Antibody Fv variants against a four helix bundle protein from Idiomarina

The target was a four helix bundle protein from Idiomarina, possibly one domain of it: MNYEKLWVWQQSTDLAIEIMELFKRFNHQPFYNQVSRCAISIPSNIAEGVTRDSQKDKRRMLIYAIGSAAELQTQIMLAQKMQWLSEKQAKDLLHRSKRIYVGLNRLKKRME

The starting Fv, numbered sequentially along each chain, was: VH: QVQLVQSGAEVKKPGSSVKVSCKASGYTFINHPINWVRQAPGQGLEYLGIINPRYDYTNYNEKFKGRVTITADKSTSTAYMELSSLRSEDTAVYYCARDVKTIVESDDKSDVWGQGTMVTVSS VL: DVVMTQSPLSLPVTLGQPASISCRSSQSSLDEDVFIDIYWFQQRPGQSPRRLIYQVSNRDSGVPDRFSGSGSGTDFTLKISRVEAEDVGVYYCMQQDEASKTFGQGTKLEIK

Computed backbone of the complex, before any changes:
Amino acid sequence: MNYEKLWVWQQSTDLAIEIMELFKRFNHQPFYNQVSRCAISIPSNIAEGVTRDSQKDKRRMLIYAIGSAAELQTQIMLAQKMQWLSEKQAKDLLHRSKRIYVGLNRLKKRME
Amino acid sequence: QVQLVQSGAEVKKPGSSVKVSCKASGYTFINHPINWVRQAPGQGLEYLGIINPRYDYTNYNEKFKGRVTITADKSTSTAYMELSSLRSEDTAVYYCARDVKTIVESDDKSDVWGQGTMVTVSS
Amino acid sequence: DVVMTQSPLSLPVTLGQPASISCRSSQSSLDEDVFIDIYWFQQRPGQSPRRLIYQVSNRDSGVPDRFSGSGSGTDFTLKISRVEAEDVGVYYCMQQDEASKTFGQGTKLEIK
């Protein structure tokens, strides 16, 4: 089980680390807790999917990861609207989350 | 100062292999992927592939899959591109270039290219 | 396979006048499986390429503000508001799809 070789796992892991570092001193604890959980869930669901026995179960875990990627995008947009992120920070994070979202959809289609 | 320094020009015979090195300095090597691009004389840019040294991940242009191998040595901060079964149409300048890898706004996003390595394939 | 088509391939321009270079992708960003991320490069005679624009519209550090990028869907544009002598060279668009990259044919900008 070598999910560490998957591009989507690598990218989502890096993104999760950077989200947690970006907000680690953030005063709004409920937002930090939610965005951190969401960011972590993407690589977590990818890793769990790879360890499943059936293609149906693998596909379902990827669907969860896709949902978390969409949720993270929304949370980044909220942070941008609240001016908790600069325009440049928000654009970079949204771009990366979109790349992950597309990559996950491609991987999911391979499980069909 | 962020730099990519490539190995020197090479003259090769058809059917042989070439290995071009790209030594990185001035930044944390595993934080940025390295792209490889070539340019035949009088022609446009052509993408060969990428390595992400953090995960030892490679992806190749399908046109070159099976002939190109891209590697990295983290201990020397050096990327390598090897092209096998050389043909005269592989005569080109070969570039390494640092990819943008953004963590936060404070990360270094500078565009950095190697100086290029001329590879000439002639009988 | 993604194809990037540049227009024009040759662009003679009078100093001080605007210039516009178009790039069209064979794929659309509206497809869930396609992520179109556009970069623009300048290659001055005898030099390595230099990135001007990343992620469609962001100028790289040190790139003059007379350069701008725009576009969506399949159609992308690099504009130079006032061409200067140092702008002579070949301009390339490039599409990034996950880790895969494809260059356009190039546009040679010359001073009349």

Every gain, loss and neutral effect described here was computed rather than measured, as were the structures.

The first trial made the heavy-chain mutation E105L, and its predicted hold on the target was firmer than the starting design's. The glutamate, in CDR-H3, had made no stable contact, whereas the leucine rested against target L22. A nonpolar side chain probably suited this spot better than an acid so near target E18 and E21. This variant became the current lead.

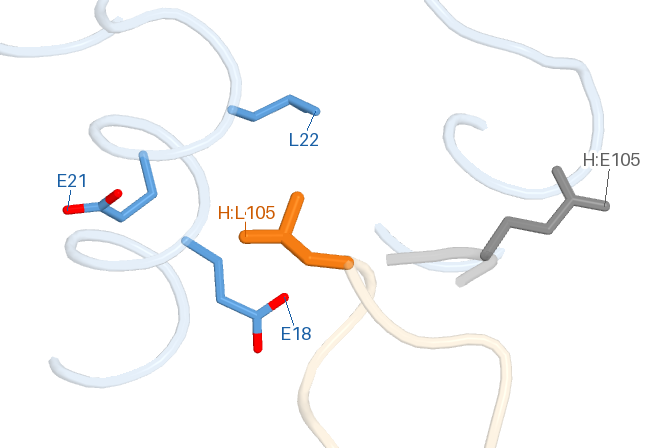
Heavy-chain E105L with target E18, E21 and L22, the old binder overlaid on the new pose, with the old side chain gray, the new one orange and target residues blue. Throughout, dashed lines are the polar contacts of just the one model drawn; the discussion ignores those that don't recur across predictions.

Light-chain D37H, in CDR-L1, was predicted to weaken binding greatly. The aspartate had lain against target H95 and hydrogen-bonded to it, but with histidine the complex could not be placed reliably. Losing an acid beside target H95 and R99 was a plausible cause. The current lead kept its aspartate.

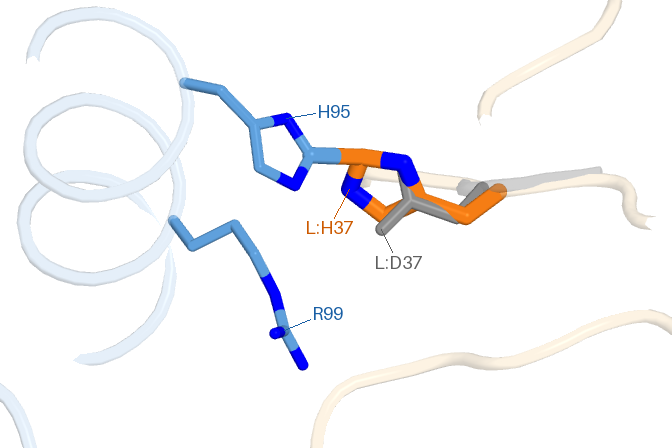
Light-chain D37H with target H95 and R99.

With light-chain F35Y, predicted binding fell far below the current lead's. This CDR-L1 phenylalanine had nestled among target H95, K98, R99 and V102, and the tyrosine variant gave no dependable pose. Tyrosine adds only a hydroxyl, so the site may have lacked either room or a hydrogen-bonding partner for it. The mutation was dropped.

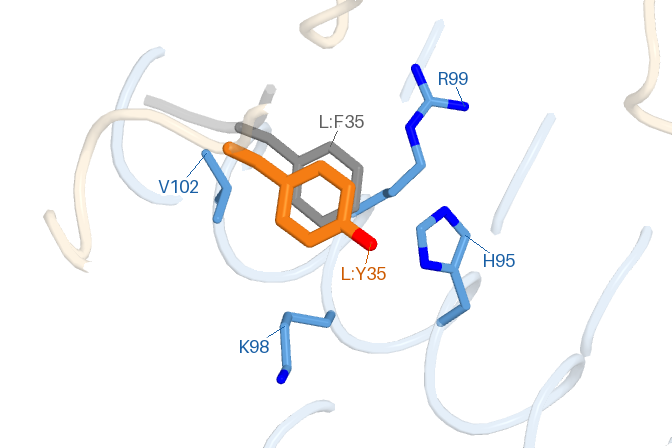
Light-chain F35Y with target H95, K98, R99 and V102.

Judged against the current lead, heavy-chain I103V had a modelled hold that was neither firmer nor looser. The CDR-H3 isoleucine had formed a backbone hydrogen bond to target E18. Valine instead touched target D14, while the backbone of heavy-chain L105 took up a bond to target E18. Exchanging one nonpolar side chain for another seemed merely to redistribute contacts, and it was not carried forward.

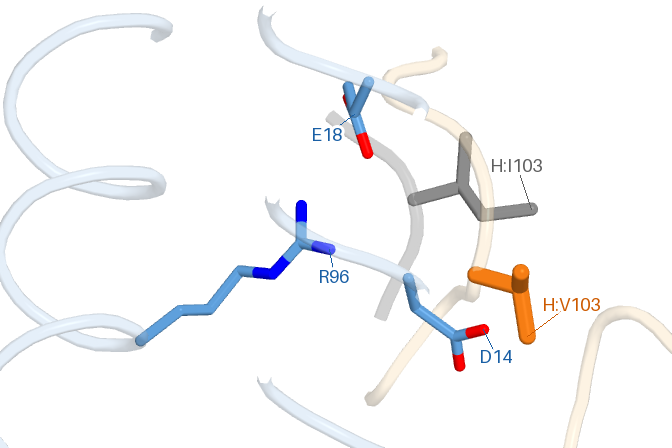
Heavy-chain I103V with target D14, E18 and R96.

At the neighbouring position, heavy-chain V104Y left predicted binding essentially unchanged. Both residues bonded to target E18 through the backbone, an interaction that needs no particular side chain. The valine's contact with target R96 disappeared at no evident cost. The current lead stayed as it was.

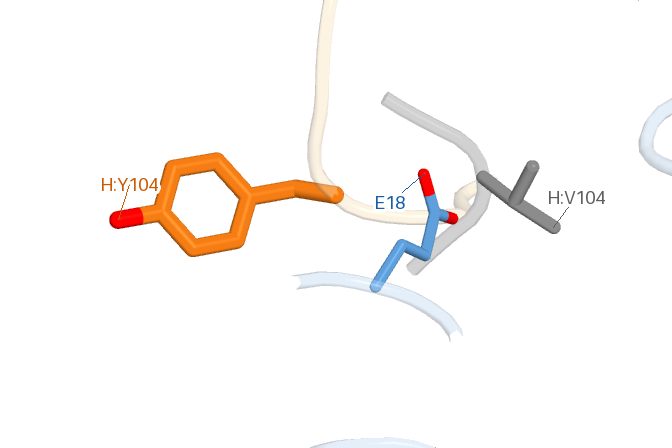
Heavy-chain V104Y with target E18, the old binder overlaid on the new pose.

Light-chain D37T sent computed binding sharply down from the current lead. Where aspartate had held target H95 through a hydrogen bond and close contact, threonine yielded no trustworthy arrangement of the complex. Threonine is small and polar, but neutral and shorter in reach, which suggested that the carboxylate itself mattered. It was set aside.

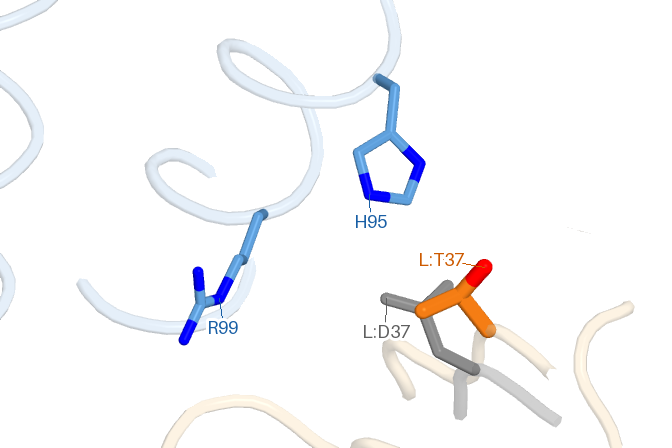
Light-chain D37T with target H95 and R99.

The light-chain Q96G variant was expected to hold the target about as firmly as the current lead. This CDR-L3 glutamine had only grazed target R99, and glycine made no lasting contact. Light-chain E98 also lost its backbone hydrogen bond to target R99. Neither interaction appeared essential, but the mutation brought no advantage and was not kept.

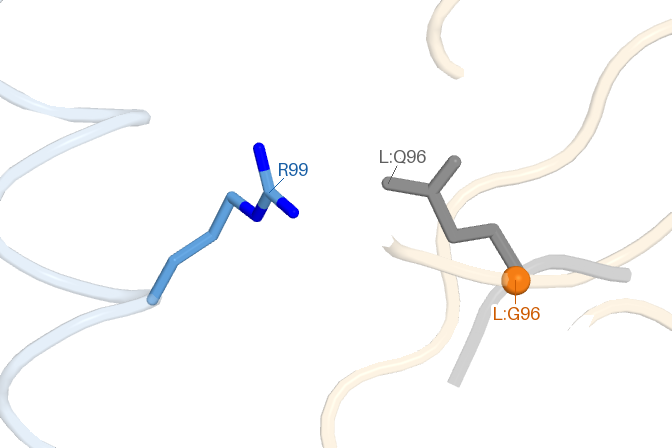
Light-chain Q96G with target R99.

Heavy-chain Y57N, in CDR-H2, severely weakened predicted binding. The tyrosine had leaned on target W7 and Q10, and with asparagine no convincing pose emerged. A short amide probably could not replace the broad surface that an aromatic ring offers a tryptophan. Tyrosine was retained.

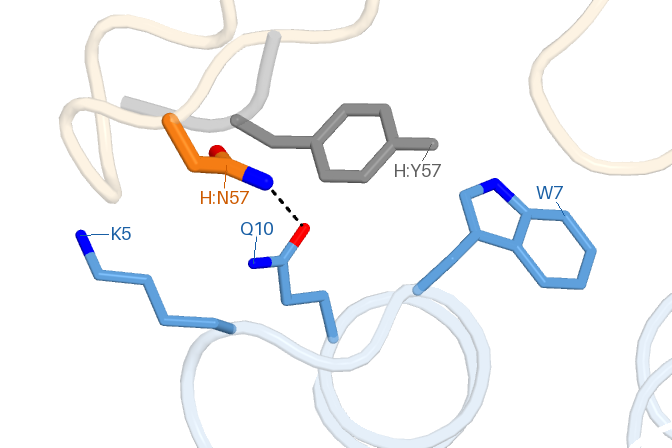
Heavy-chain Y57N with target K5, W7 and Q10.

For light-chain N58S, in CDR-L2, computed binding was level with the current lead. Asparagine and serine each hydrogen-bonded to target K91, so either small polar residue apparently served as a partner for the lysine. The asparagine remained.

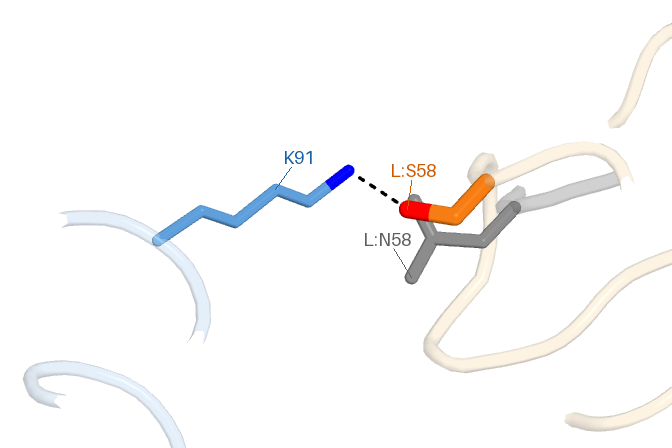
Light-chain N58S with target K91.

Compared with the current lead, light-chain D37W had a much looser predicted hold. The aspartate's hydrogen bond and packing with target H95 gave way to a complex too uncertain to interpret, and the mutation was discarded. Bulk may have contributed, but histidine, threonine and tryptophan differ widely in size, so the missing carboxylate was the simplest explanation for all three.

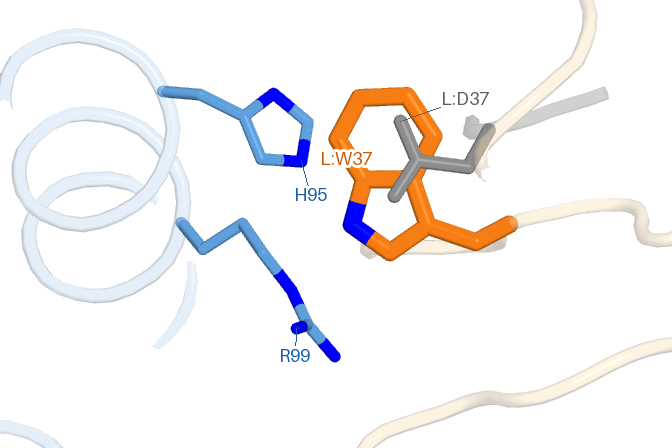
Light-chain D37W with target H95 and R99.

Heavy-chain I103S was predicted to strengthen binding greatly. Isoleucine had reached target E18 only through its backbone, whereas serine offered a hydroxyl and hydrogen-bonded to that glutamate. Nearby, heavy-chain K101 gained a salt bridge to target D14, heavy-chain T102 a hydrogen bond to target D92, and heavy-chain V104 a contact with target L22, although heavy-chain K109 lost its salt bridge to target D92. A polar residue probably let CDR-H3 settle more comfortably on this charged surface. The variant, which also carried heavy-chain E105L, became the current lead.

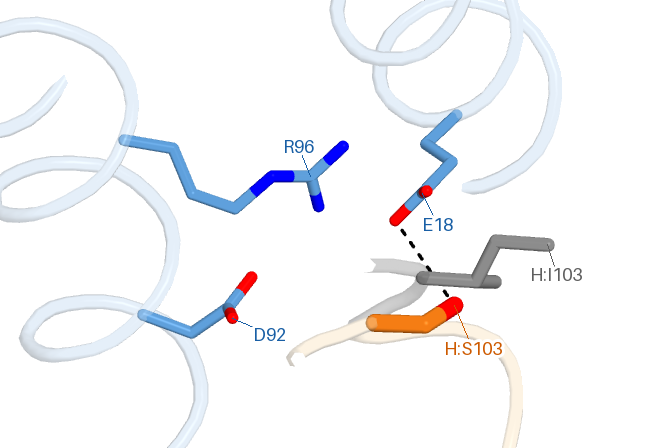
Heavy-chain I103S with target E18, D92 and R96.

The next trial combined light-chain E32P and D97V, and predicted binding rose above the current lead's. In CDR-L1, the glutamate had lain against target N105, while proline just brushed target V102. In CDR-L3, the aspartate's salt bridge to target R106 became a glancing contact from valine.

Elsewhere, heavy-chain D107 gained a salt bridge to target K88. Heavy-chain Y57 parted from target W7, and light-chain D33 and E98 lost backbone hydrogen bonds to target R106 and R99, respectively. These contacts did not readily explain the gain, and neither mutation could be credited alone. Both were carried into the current lead.

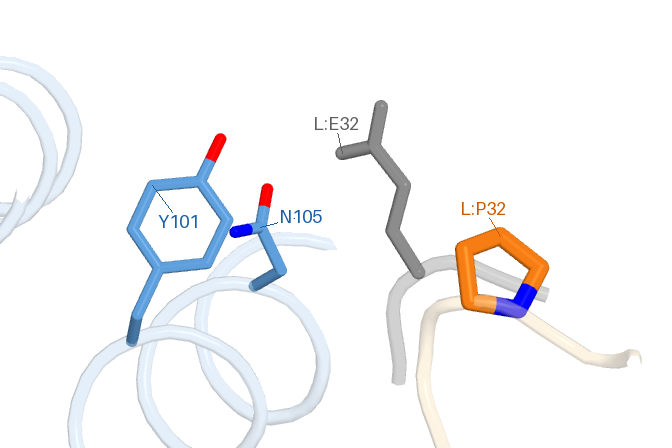
Light-chain E32P with target Y101 and N105.

With heavy-chain S103E, the modelled hold was about as firm as the current lead's. Serine's hydrogen bond to target E18 was replaced by packing against target E18 and R96 and a salt bridge to the arginine, at the price of placing an acid near target D14 and E18. Heavy-chain L105 gained a backbone bond to target E18, and light-chain Y54 a hydrogen bond to target K88. Meanwhile, heavy-chain K101 released target D14, and heavy-chain T102 and V104 lost contact with target D92. The changes seemed to cancel, consistent with a position that accepted different polar residues. Serine stayed.

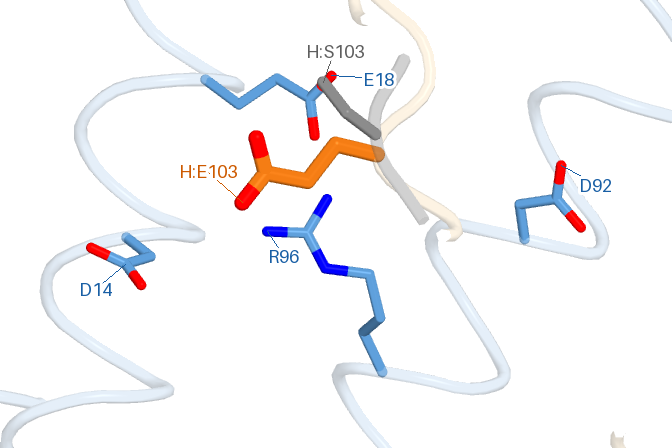
Heavy-chain S103E with target D14, E18, D92 and R96.

Light-chain V34I made no appreciable difference to predicted binding. Both side chains only skimmed target V102 from CDR-L1, so the extra carbon apparently found little to engage. The salt bridge between heavy-chain D107 and target K88 was lost, and the mutation was not adopted.

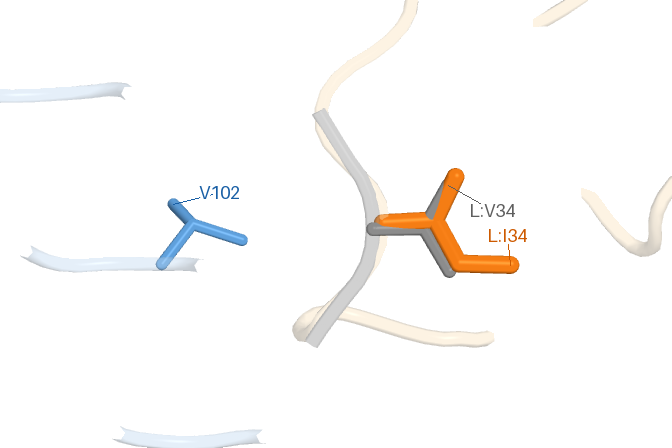
Light-chain V34I with target V102.

After light-chain F35L, computed binding was flat relative to the current lead. Leucine kept the phenylalanine's contacts with target K98, R99 and V102 but not H95, and heavy-chain D107 again lost its bridge to target K88. Taken with the tyrosine trial, this suggested that the site needed a nonpolar side chain but not necessarily a ring. The current lead kept phenylalanine.

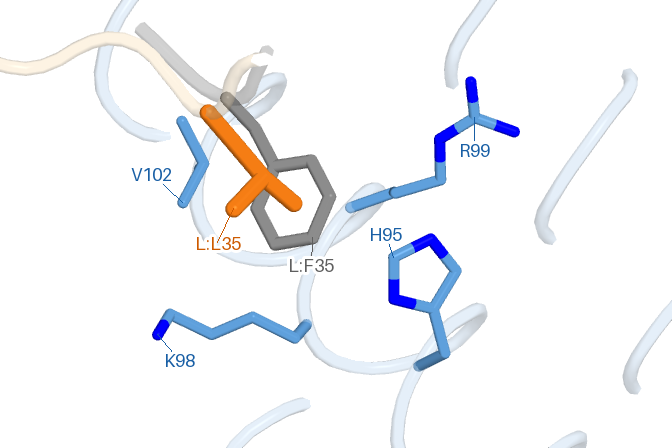
Light-chain F35L with target H95, K98, R99 and V102.

The heavy-chain K101N variant was predicted to grip the target no more or less tightly than the current lead. The CDR-H3 lysine had formed a salt bridge with target D14, whereas asparagine found no steady partner. Heavy-chain T102 and V104 also let go of target D92, and heavy-chain D107 of target K88. In possible compensation, heavy-chain Y57 returned to target W7, light-chain Y54 bonded to target K88, and the backbone of light-chain E98 bonded to target R99. The mutation was not taken forward.

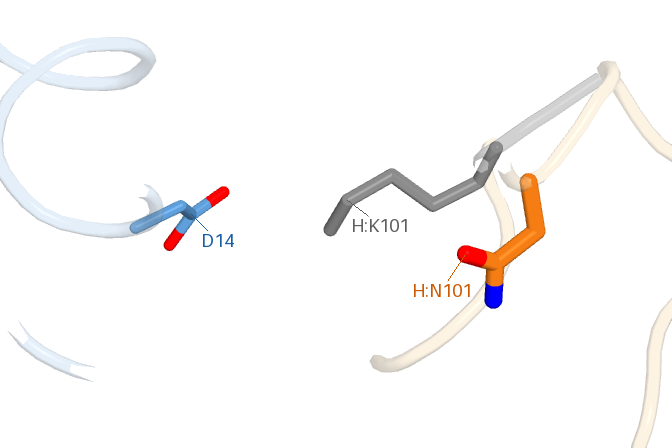
Heavy-chain K101N with target D14.

Heavy-chain L105A weakened modelled binding by a large margin. Leucine had spanned target E18, E21 and L22, while alanine scarcely reached target E21. Heavy-chain S103 lost its hydrogen bond to target E18, and heavy-chain T102 and V104 lost their contacts with target D92. The leucine therefore seemed to anchor the surrounding loop in a way a methyl group could not, and it was retained.

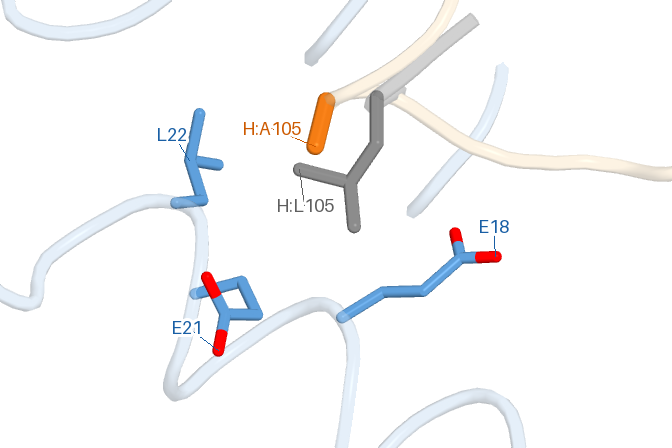
Heavy-chain L105A with target E18, E21 and L22.

The best design overall combined heavy-chain I103S and E105L with light-chain E32P and D97V. It was predicted to bind far better than the start, with a confidently modelled interface.

Its sequence was: VH: QVQLVQSGAEVKKPGSSVKVSCKASGYTFINHPINWVRQAPGQGLEYLGIINPRYDYTNYNEKFKGRVTITADKSTSTAYMELSSLRSEDTAVYYCARDVKTSVLSDDKSDVWGQGTMVTVSS VL: DVVMTQSPLSLPVTLGQPASISCRSSQSSLDPDVFIDIYWFQQRPGQSPRRLIYQVSNRDSGVPDRFSGSGSGTDFTLKISRVEAEDVGVYYCMQQVEASKTFGQGTKLEIK

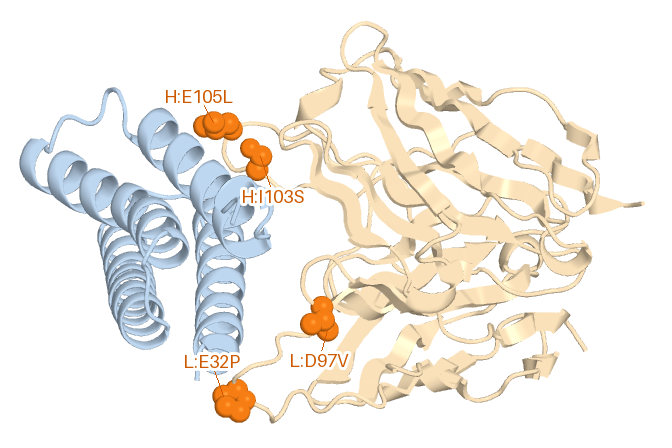
The whole final complex, with the target pale blue, the binder pale orange and the side chains that differ from the start as orange spheres.

In CDR-H3, the predictions favored a substantial nonpolar side chain, leucine, at heavy-chain 105 against target E18, E21 and L22. They also favored a polar residue at heavy-chain 103 beside target E18, where serine and glutamate performed alike. The other key positions were heavy-chain 57, with tyrosine against target Q10; light-chain 35, with phenylalanine or leucine against target K98, R99 and V102; and light-chain 37, whose aspartate ended up hydrogen-bonded to target H95 and salt-bridged to target R99. Light-chain P32 and V97 were supported only as a pair.

The final model also placed heavy-chain R54 and Y55 on target D14, light-chain D33 on target K109, and light-chain E98 on target W7 and R106, though no trial tested those positions. Heavy-chain 101 and 104 and light-chain 34, 58 and 96 each tolerated the one substitution tried. The predictions argued against alanine or glutamate at heavy-chain 105, isoleucine or valine at heavy-chain 103, a short amide at heavy-chain 57, a hydroxyl on the ring at light-chain 35, and giving up the aspartate at light-chain 37.